A binder for this site on a polymerase nucleotidyl transferase domain-containing protein faced a mixed chemical problem: covering a loop of nonpolar side chains while accommodating the backbone polar groups and charged residues around it.

The target sequence was: MEFKKLLEELKKLNLPVEQYAIFGSGPMAIRSIRESSDLDIVVLDELWQKFVSKYSTKEGNESIIQVGNIEICKDILPWLDDTEEMIKRSDIIEGLPFLTLEDTINFKTKLGREKDKKDIELIKEYLEKN

The starting minibinder, 89 residues long, was: MTVEDVLREVAEKMPSPEAAAELIRRFREFLREHPGKRVFTAIINAPGGNVYALKYRRRKSGEVEIVAWFLDGETEELTTIVERRFRPQ

The two are predicted to dock like this:
């Protein structure tokens, strides 16, 4: 699905911007660093409790709720150290909160897959030019 | 429920017994060496892009959260192996 269409789906949820942030590949996609067909958000506990009251967690995964094409991740992921601070300093772009590129580098460094290393290089190139 | 009950569950359910053993070893070391700290995270990157992780958080309420994850390097699917939130006895 086209990333812009995923953002429109997220906007329809009308979530409080201080309670979540788009992470994963979304911070790169919104800045045109590369394309993304995924939309992942991490939510603080208060917002998580509202989601779990309305939706079931993913089968076999108590930390993820799928709402349409959006993955909503609980605030206990191992590669996000201080989710409250990350959300607080997030970049508001087109009305939506995205992790900063610096926090995205940290997240991908912890994941450490080959594709994450390639993404880190792309982010660094972007930051040097901007 | 005890922290050891949850660690036993992690050892049983993690797709890699070696990763589970190492995550648990690091967590036990953390408990001995940093008893005042309330957050622990360990991540193991394995061949094939597989990622195994363990996180522990102690809340001011006295509740603890322990979560273990597996990220499949081929499918990129994240699985929650264990998630427990409880007040230890």
């Amino acid at each position: 699905m086209e990333f812009k269409k995923l953002l429109e789906e997220l906007k329809k949820l009308n979530l409080p911007v201080e309670q979540y942030a788009i992470f994963g590949s979304g911070p790169m996609a919104i800045r045109s660093i590369r394309e993304s067909s995924d939309l992942d958000i991490v939510v603080l506990d208060e917002l998580w409790q509202k989601f779990v009251s309305k939706y079931s967690t993913k089968e076999g995964n108590e930390s993820i709720i799928q709402v349409g094409n959006i993955e909503i991740c609980k605030d206990i992921l191992p590669w996000l150290d201080d989710t409250e601070e990350m959300i607080k300093r997030s970049d508001i772009i087109e009305g939506l909160p995205f992790l900063t590129l610096e926090d995205t580098i940290n997240f991908k460094t912890k994941l450490g897959r080959e594709k994450d290393k390639k993404d880190i290089e792309l982010i660094k190139e972007y930051l040097e030019k901007n | 429920m005890t922290v050891e009950d949850v660690l036993r569950e992690v050892a049983e359910k993690m797709p890699s017994p070696e990763a589970a053993a190492e995550l648990i070893r690091r967590f036990r070391e953390f408990l001995r060496e940093h008893p005042g700290k309330r957050v622990f995270t360990a991540i193991i990157n394995a061949p094939g892009g597989n990622v195994y992780a363990l996180k522990y958080r102690r809340r001011k309420s006295g509740e603890v959260e322990i979560v273990a994850w597996f990220l499949d390097g081929e499918t990129e699917e994240l699985t929650t192996i264990v998630e427990r939130r409880f007040r230890p006895q």

All structures and outcomes described here were computed, and none was tested experimentally. Initially, four binder strands lay against the target loop containing I76, L77, P78 and W79. Below, residues belong to the binder unless labelled as the target's.

The first design combined I43→V and E83→S, and predicted affinity was essentially unchanged. On the first strand, the smaller valine kept target W79 but lost target P78. On the fourth, serine gave up bonds to target S63 and K74 but removed a negative charge near target E62, so gains and losses may have cancelled. The starting sequence remained the working design.

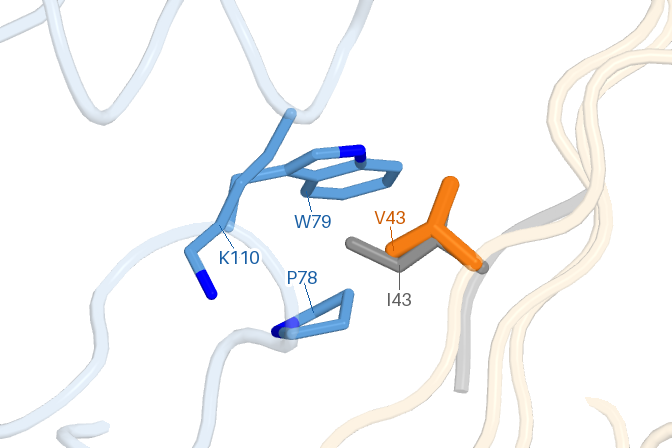
I43→V beside target P78 and W79, with the old side chain gray, the new one orange and target residues blue. Here and below, any dashes link polar atoms that lie close in one sampled model; the text counts only contacts that most of the models share.

Together, T41→S, K55→A, W69→Y and E83→S were predicted to stabilize the complex. Positions 41 and 55 lost their contacts with the target loop, while S83 rested against target E62. On the third strand, tyrosine kept a ring against target P78, met target W79 and hydrogen-bonded to target S63. The binder also shifted, bringing Y52 onto the loop. No single edit could be credited, and all four entered the working design.

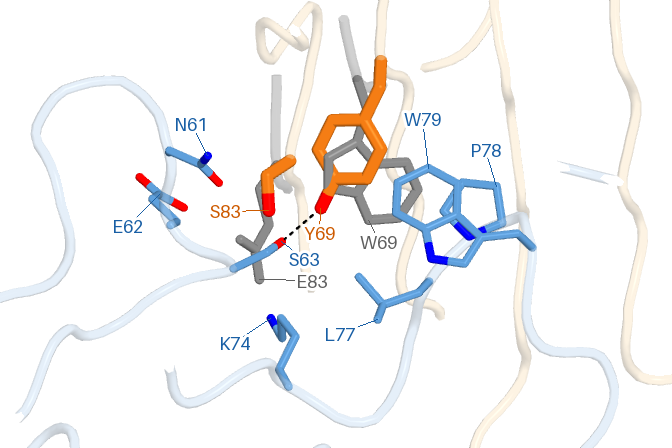
W69→Y and E83→S near target E62, S63, P78 and W79.

With S41→W, E65→V, Y69→I and T80→L, predicted affinity fell sharply. The variant could not be placed reliably on the target. Its edits removed the side chains that had formed a salt bridge with target K74 and hydrogen bonds with target G60, N61 and S63, any of which might have mattered.

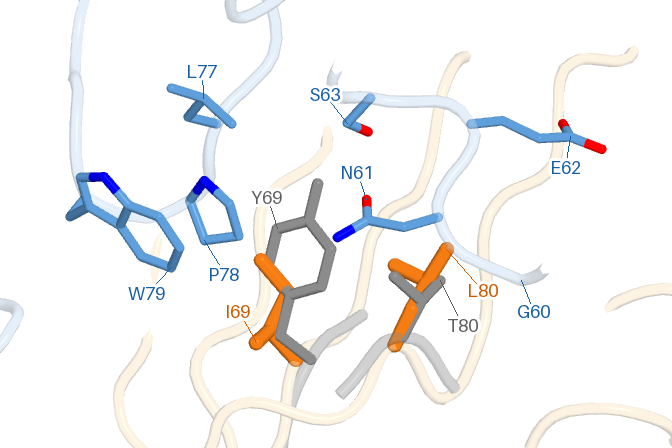
Y69→I and T80→L, overlaid on the earlier pose, near target G60, N61 and S63.

The pair Y56→F and S83→K was predicted to impair binding severely. Y56 had lain against target I76, and S83 against target E62. Phenylalanine retained the ring and lysine might have attracted the glutamate, so the old contacts did not explain why no dependable arrangement emerged.

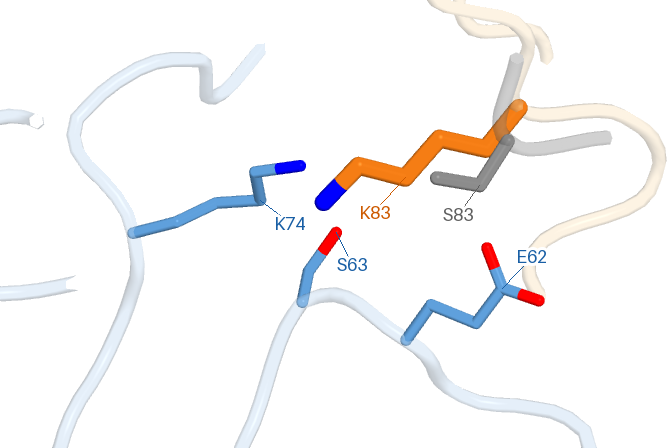
S83→K, overlaid on the earlier pose, near target E62, S63 and K74.

Combining L54→F with E65→A was predicted to destabilize the complex greatly, leaving its geometry uncertain. Leucine had fitted against target I76 and P78, where a ring may have been harder to accommodate. Alanine, meanwhile, could not replace the salt bridge to target K74.

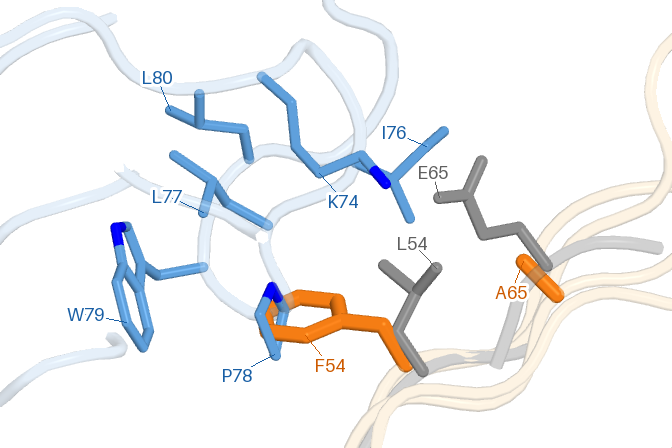
L54→F and E65→A, overlaid on the earlier pose, near target K74, I76 and P78.

The single edit R58→K caused a steep fall in predicted affinity. This second-strand arginine had bridged target D45 and D75 while touching target I76. Lysine kept the charge but yielded no reliable placement, suggesting that arginine's broad guanidinium group was needed to engage both carboxylates.

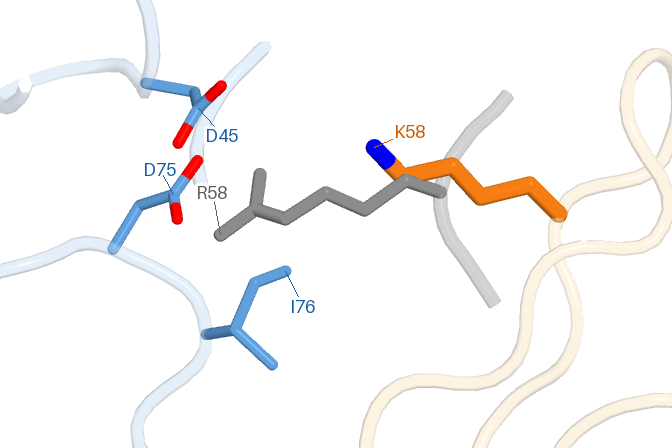
R58→K beside target D45, D75 and I76.

A design carrying S41→T and L54→Y was predicted to impair binding. Threonine only grazed the target loop, whereas tyrosine kept leucine's partners, added target L77 and hydrogen-bonded to the backbone of target L80. R38 also gained salt bridges. However, V67 lost target P78 and L71 lost target R113, so the additions may have come at the expense of packing elsewhere.

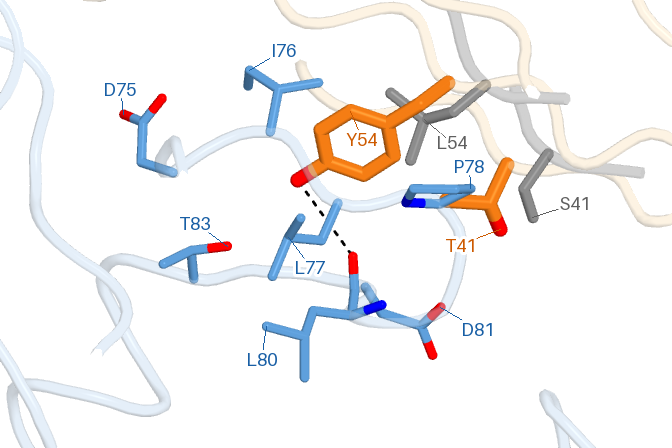
L54→Y and S41→T near target I76, L77, P78 and L80.

When S41→F, R58→Y, E65→V and T80→N were introduced, predicted affinity dropped markedly, and the new contacts could not be established. The edits removed the charges that had paired with target D45, D75 and K74, a plausible cause, although the changes at 41 and 80 could also have contributed.

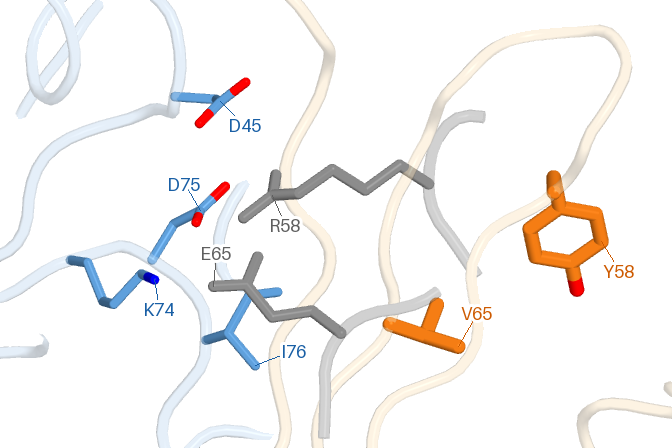
R58→Y and E65→V, overlaid on the earlier pose, near target D45, K74 and D75.

On its own, T80→R was predicted to destabilize the complex strongly. From the fourth strand, threonine had hydrogen-bonded to target N61 and the backbone of target G60. Arginine gave no trustworthy pose, perhaps because this close approach suited a short, strand-favoring residue with a hydroxyl.

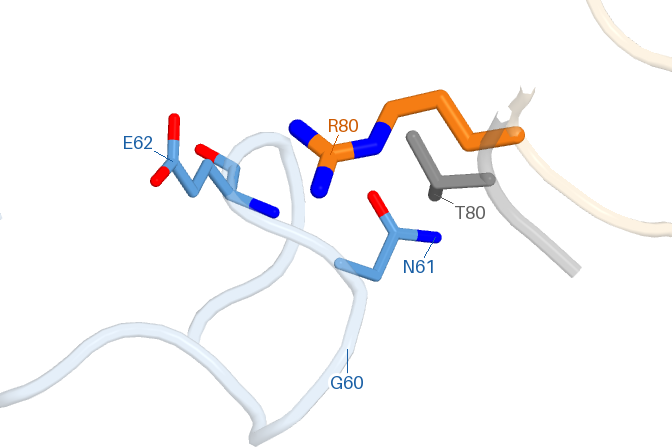
T80→R beside target G60, N61 and E62.

The edit R85→H left predicted affinity about level. Histidine exchanged a salt bridge with target D45 for a hydrogen bond to target E62. Other contacts rearranged too, apparently with little net effect, and the working design kept arginine.

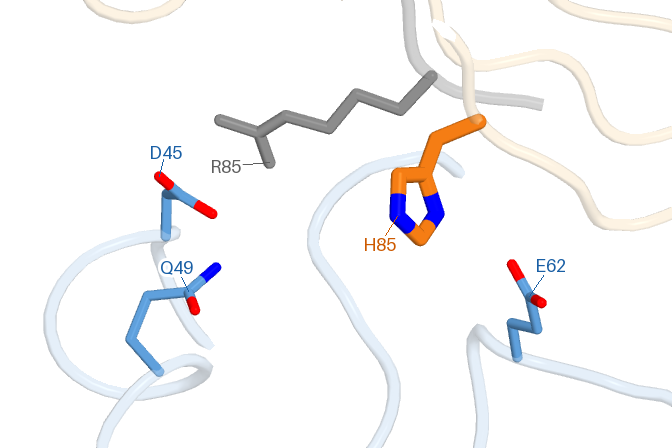
R85→H near target D45, Q49 and E62.

The edit R57→V was predicted to improve binding greatly. Arginine had made no stable contact in the working design, whereas valine packed against target I76. The binder shifted again: Y52 left the interface, S41 reached target P78, and I43 covered target P78 and W79. A compact, nonpolar side chain probably suited both the second strand and the target isoleucine, helping the sheet settle differently. V57 was carried forward.

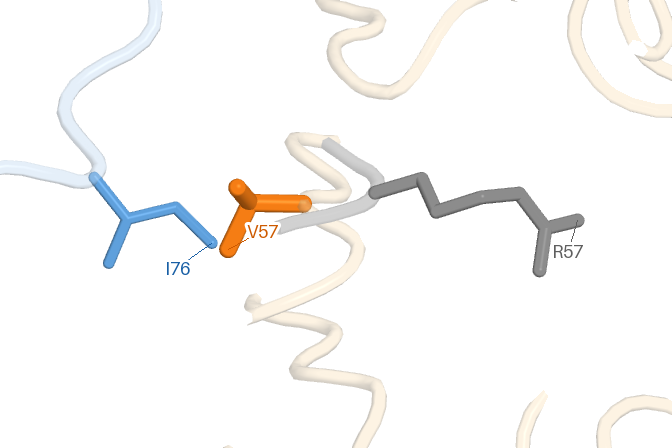
R57→V beside target I76.

With N45→R, A53→T, E65→D and Y69→F, predicted affinity fell substantially. Arginine gained hydrogen bonds to the backbone of target K110 and L111, and threonine added contact with target W79. However, the shorter aspartate kept only the salt bridge to target K74, losing glutamate's packing, and phenylalanine lacked tyrosine's hydrogen bonds to target S63 and the target I76 backbone. These losses may have outweighed the gains, though none was isolated.

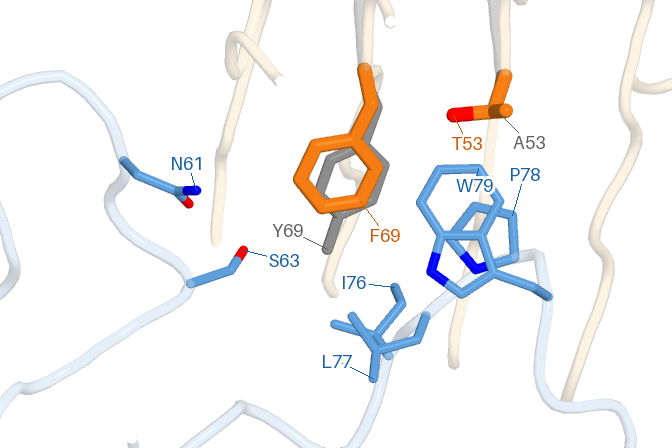
Y69→F and A53→T near target S63, I76, P78 and W79.

The set V3→I, A55→K, T79→K and R85→E was predicted to impair binding heavily, and no clear pose was obtained. Lysine may have crowded target I76, against which A55 now rested, while glutamate reversed the charge that had paired with target D45. T79 had touched target G60, and V3, in the first helix, had made no lasting contact.

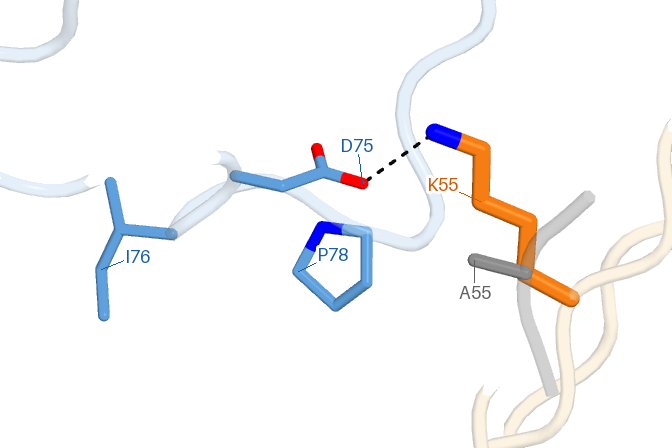
A55→K beside target D75, I76 and P78.

Introducing A42→G, E76→G, L78→E and R85→D was predicted to destabilize the complex severely. Its arrangement was unresolved, but the old contacts suggested reasons. E76 and R85 had formed salt bridges with target K115 and D45, and L78 had offered target W79 a nonpolar surface. A42 had only brushed target P78, though glycine might have loosened its strand.

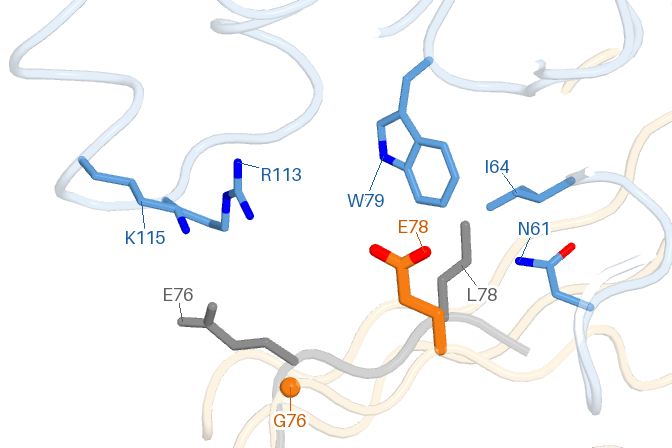
L78→E and E76→G, overlaid on the earlier pose, near target N61, W79 and K115.

With V51→Q and T79→K, predicted affinity rose. Valine had scarcely reached target W79, whereas the longer glutamine packed against it and hydrogen-bonded both to it and to the backbone of target K110. Lysine only skimmed target G60 and N61. The contacts pointed toward glutamine, but the edits were not separated, and both joined the working design.

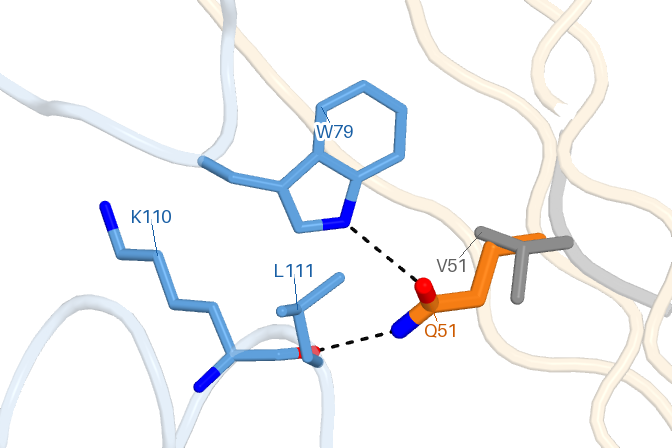
V51→Q beside target W79, K110 and L111.

The combination of R59→G and E76→L lowered predicted affinity sharply. Glycine lost arginine's packing against target D45 and its salt bridge with target D75. Leucine still touched target R113 but could not pair with target K115. Losing charge pairs on both flanks of the loop was the likely cost, and neither edit was kept.

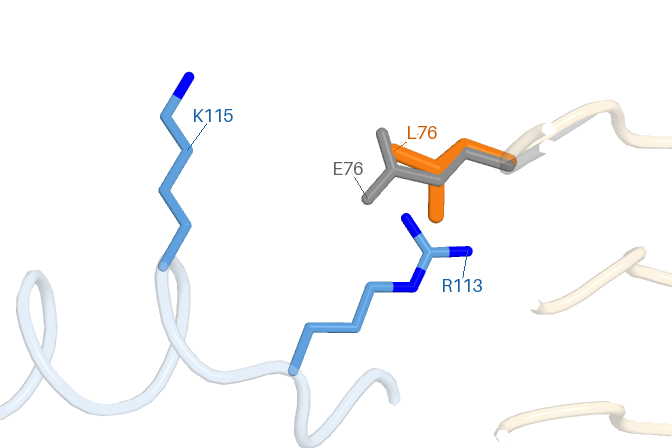
E76→L beside target R113 and K115.

The best design overall carried T41→S, V51→Q, K55→A, R57→V, W69→Y, T79→K and E83→S, and was predicted to bind far better than the start, with a confidently modelled interface.

Its sequence was: MTVEDVLREVAEKMPSPEAAAELIRRFREFLREHPGKRVFSAIINAPGGNQYALAYVRRKSGEVEIVAYFLDGETEELKTIVSRRFRPQ

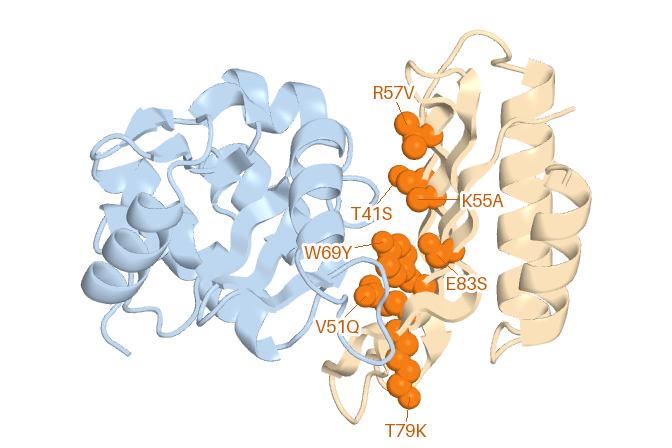
The final complex, with the target pale blue, the binder pale orange and side chains that differ from the start as orange spheres.

The predictions favored a sheet presenting compact nonpolar side chains to target I76, P78 and W79, supplied by I43, A53, A55, V57, V67, L71 and L78. Valine at 57 had the clearest support, having been tested alone. Around this center they favored residues able to pack and hydrogen-bond at once: tyrosine at 69 for target S63, glutamine at 51 for target W79, and threonine at 80 for the target loop from G60 to E62. Small serines sufficed at 41 and 83.

At the rim, the predictions favored complementary charges, with R59, E65, E76 and R85 facing target D75, K74, K115 and D45, respectively, although histidine was tolerated at 85. They disfavored arginine at 80 and designs that stripped out or reversed the rim charges, shortened E65, removed the Y69 hydroxyl, or put charge at 55 or 78. Apart from the arginine at 80, these cautions came from combined edits, so the share of each position remained uncertain.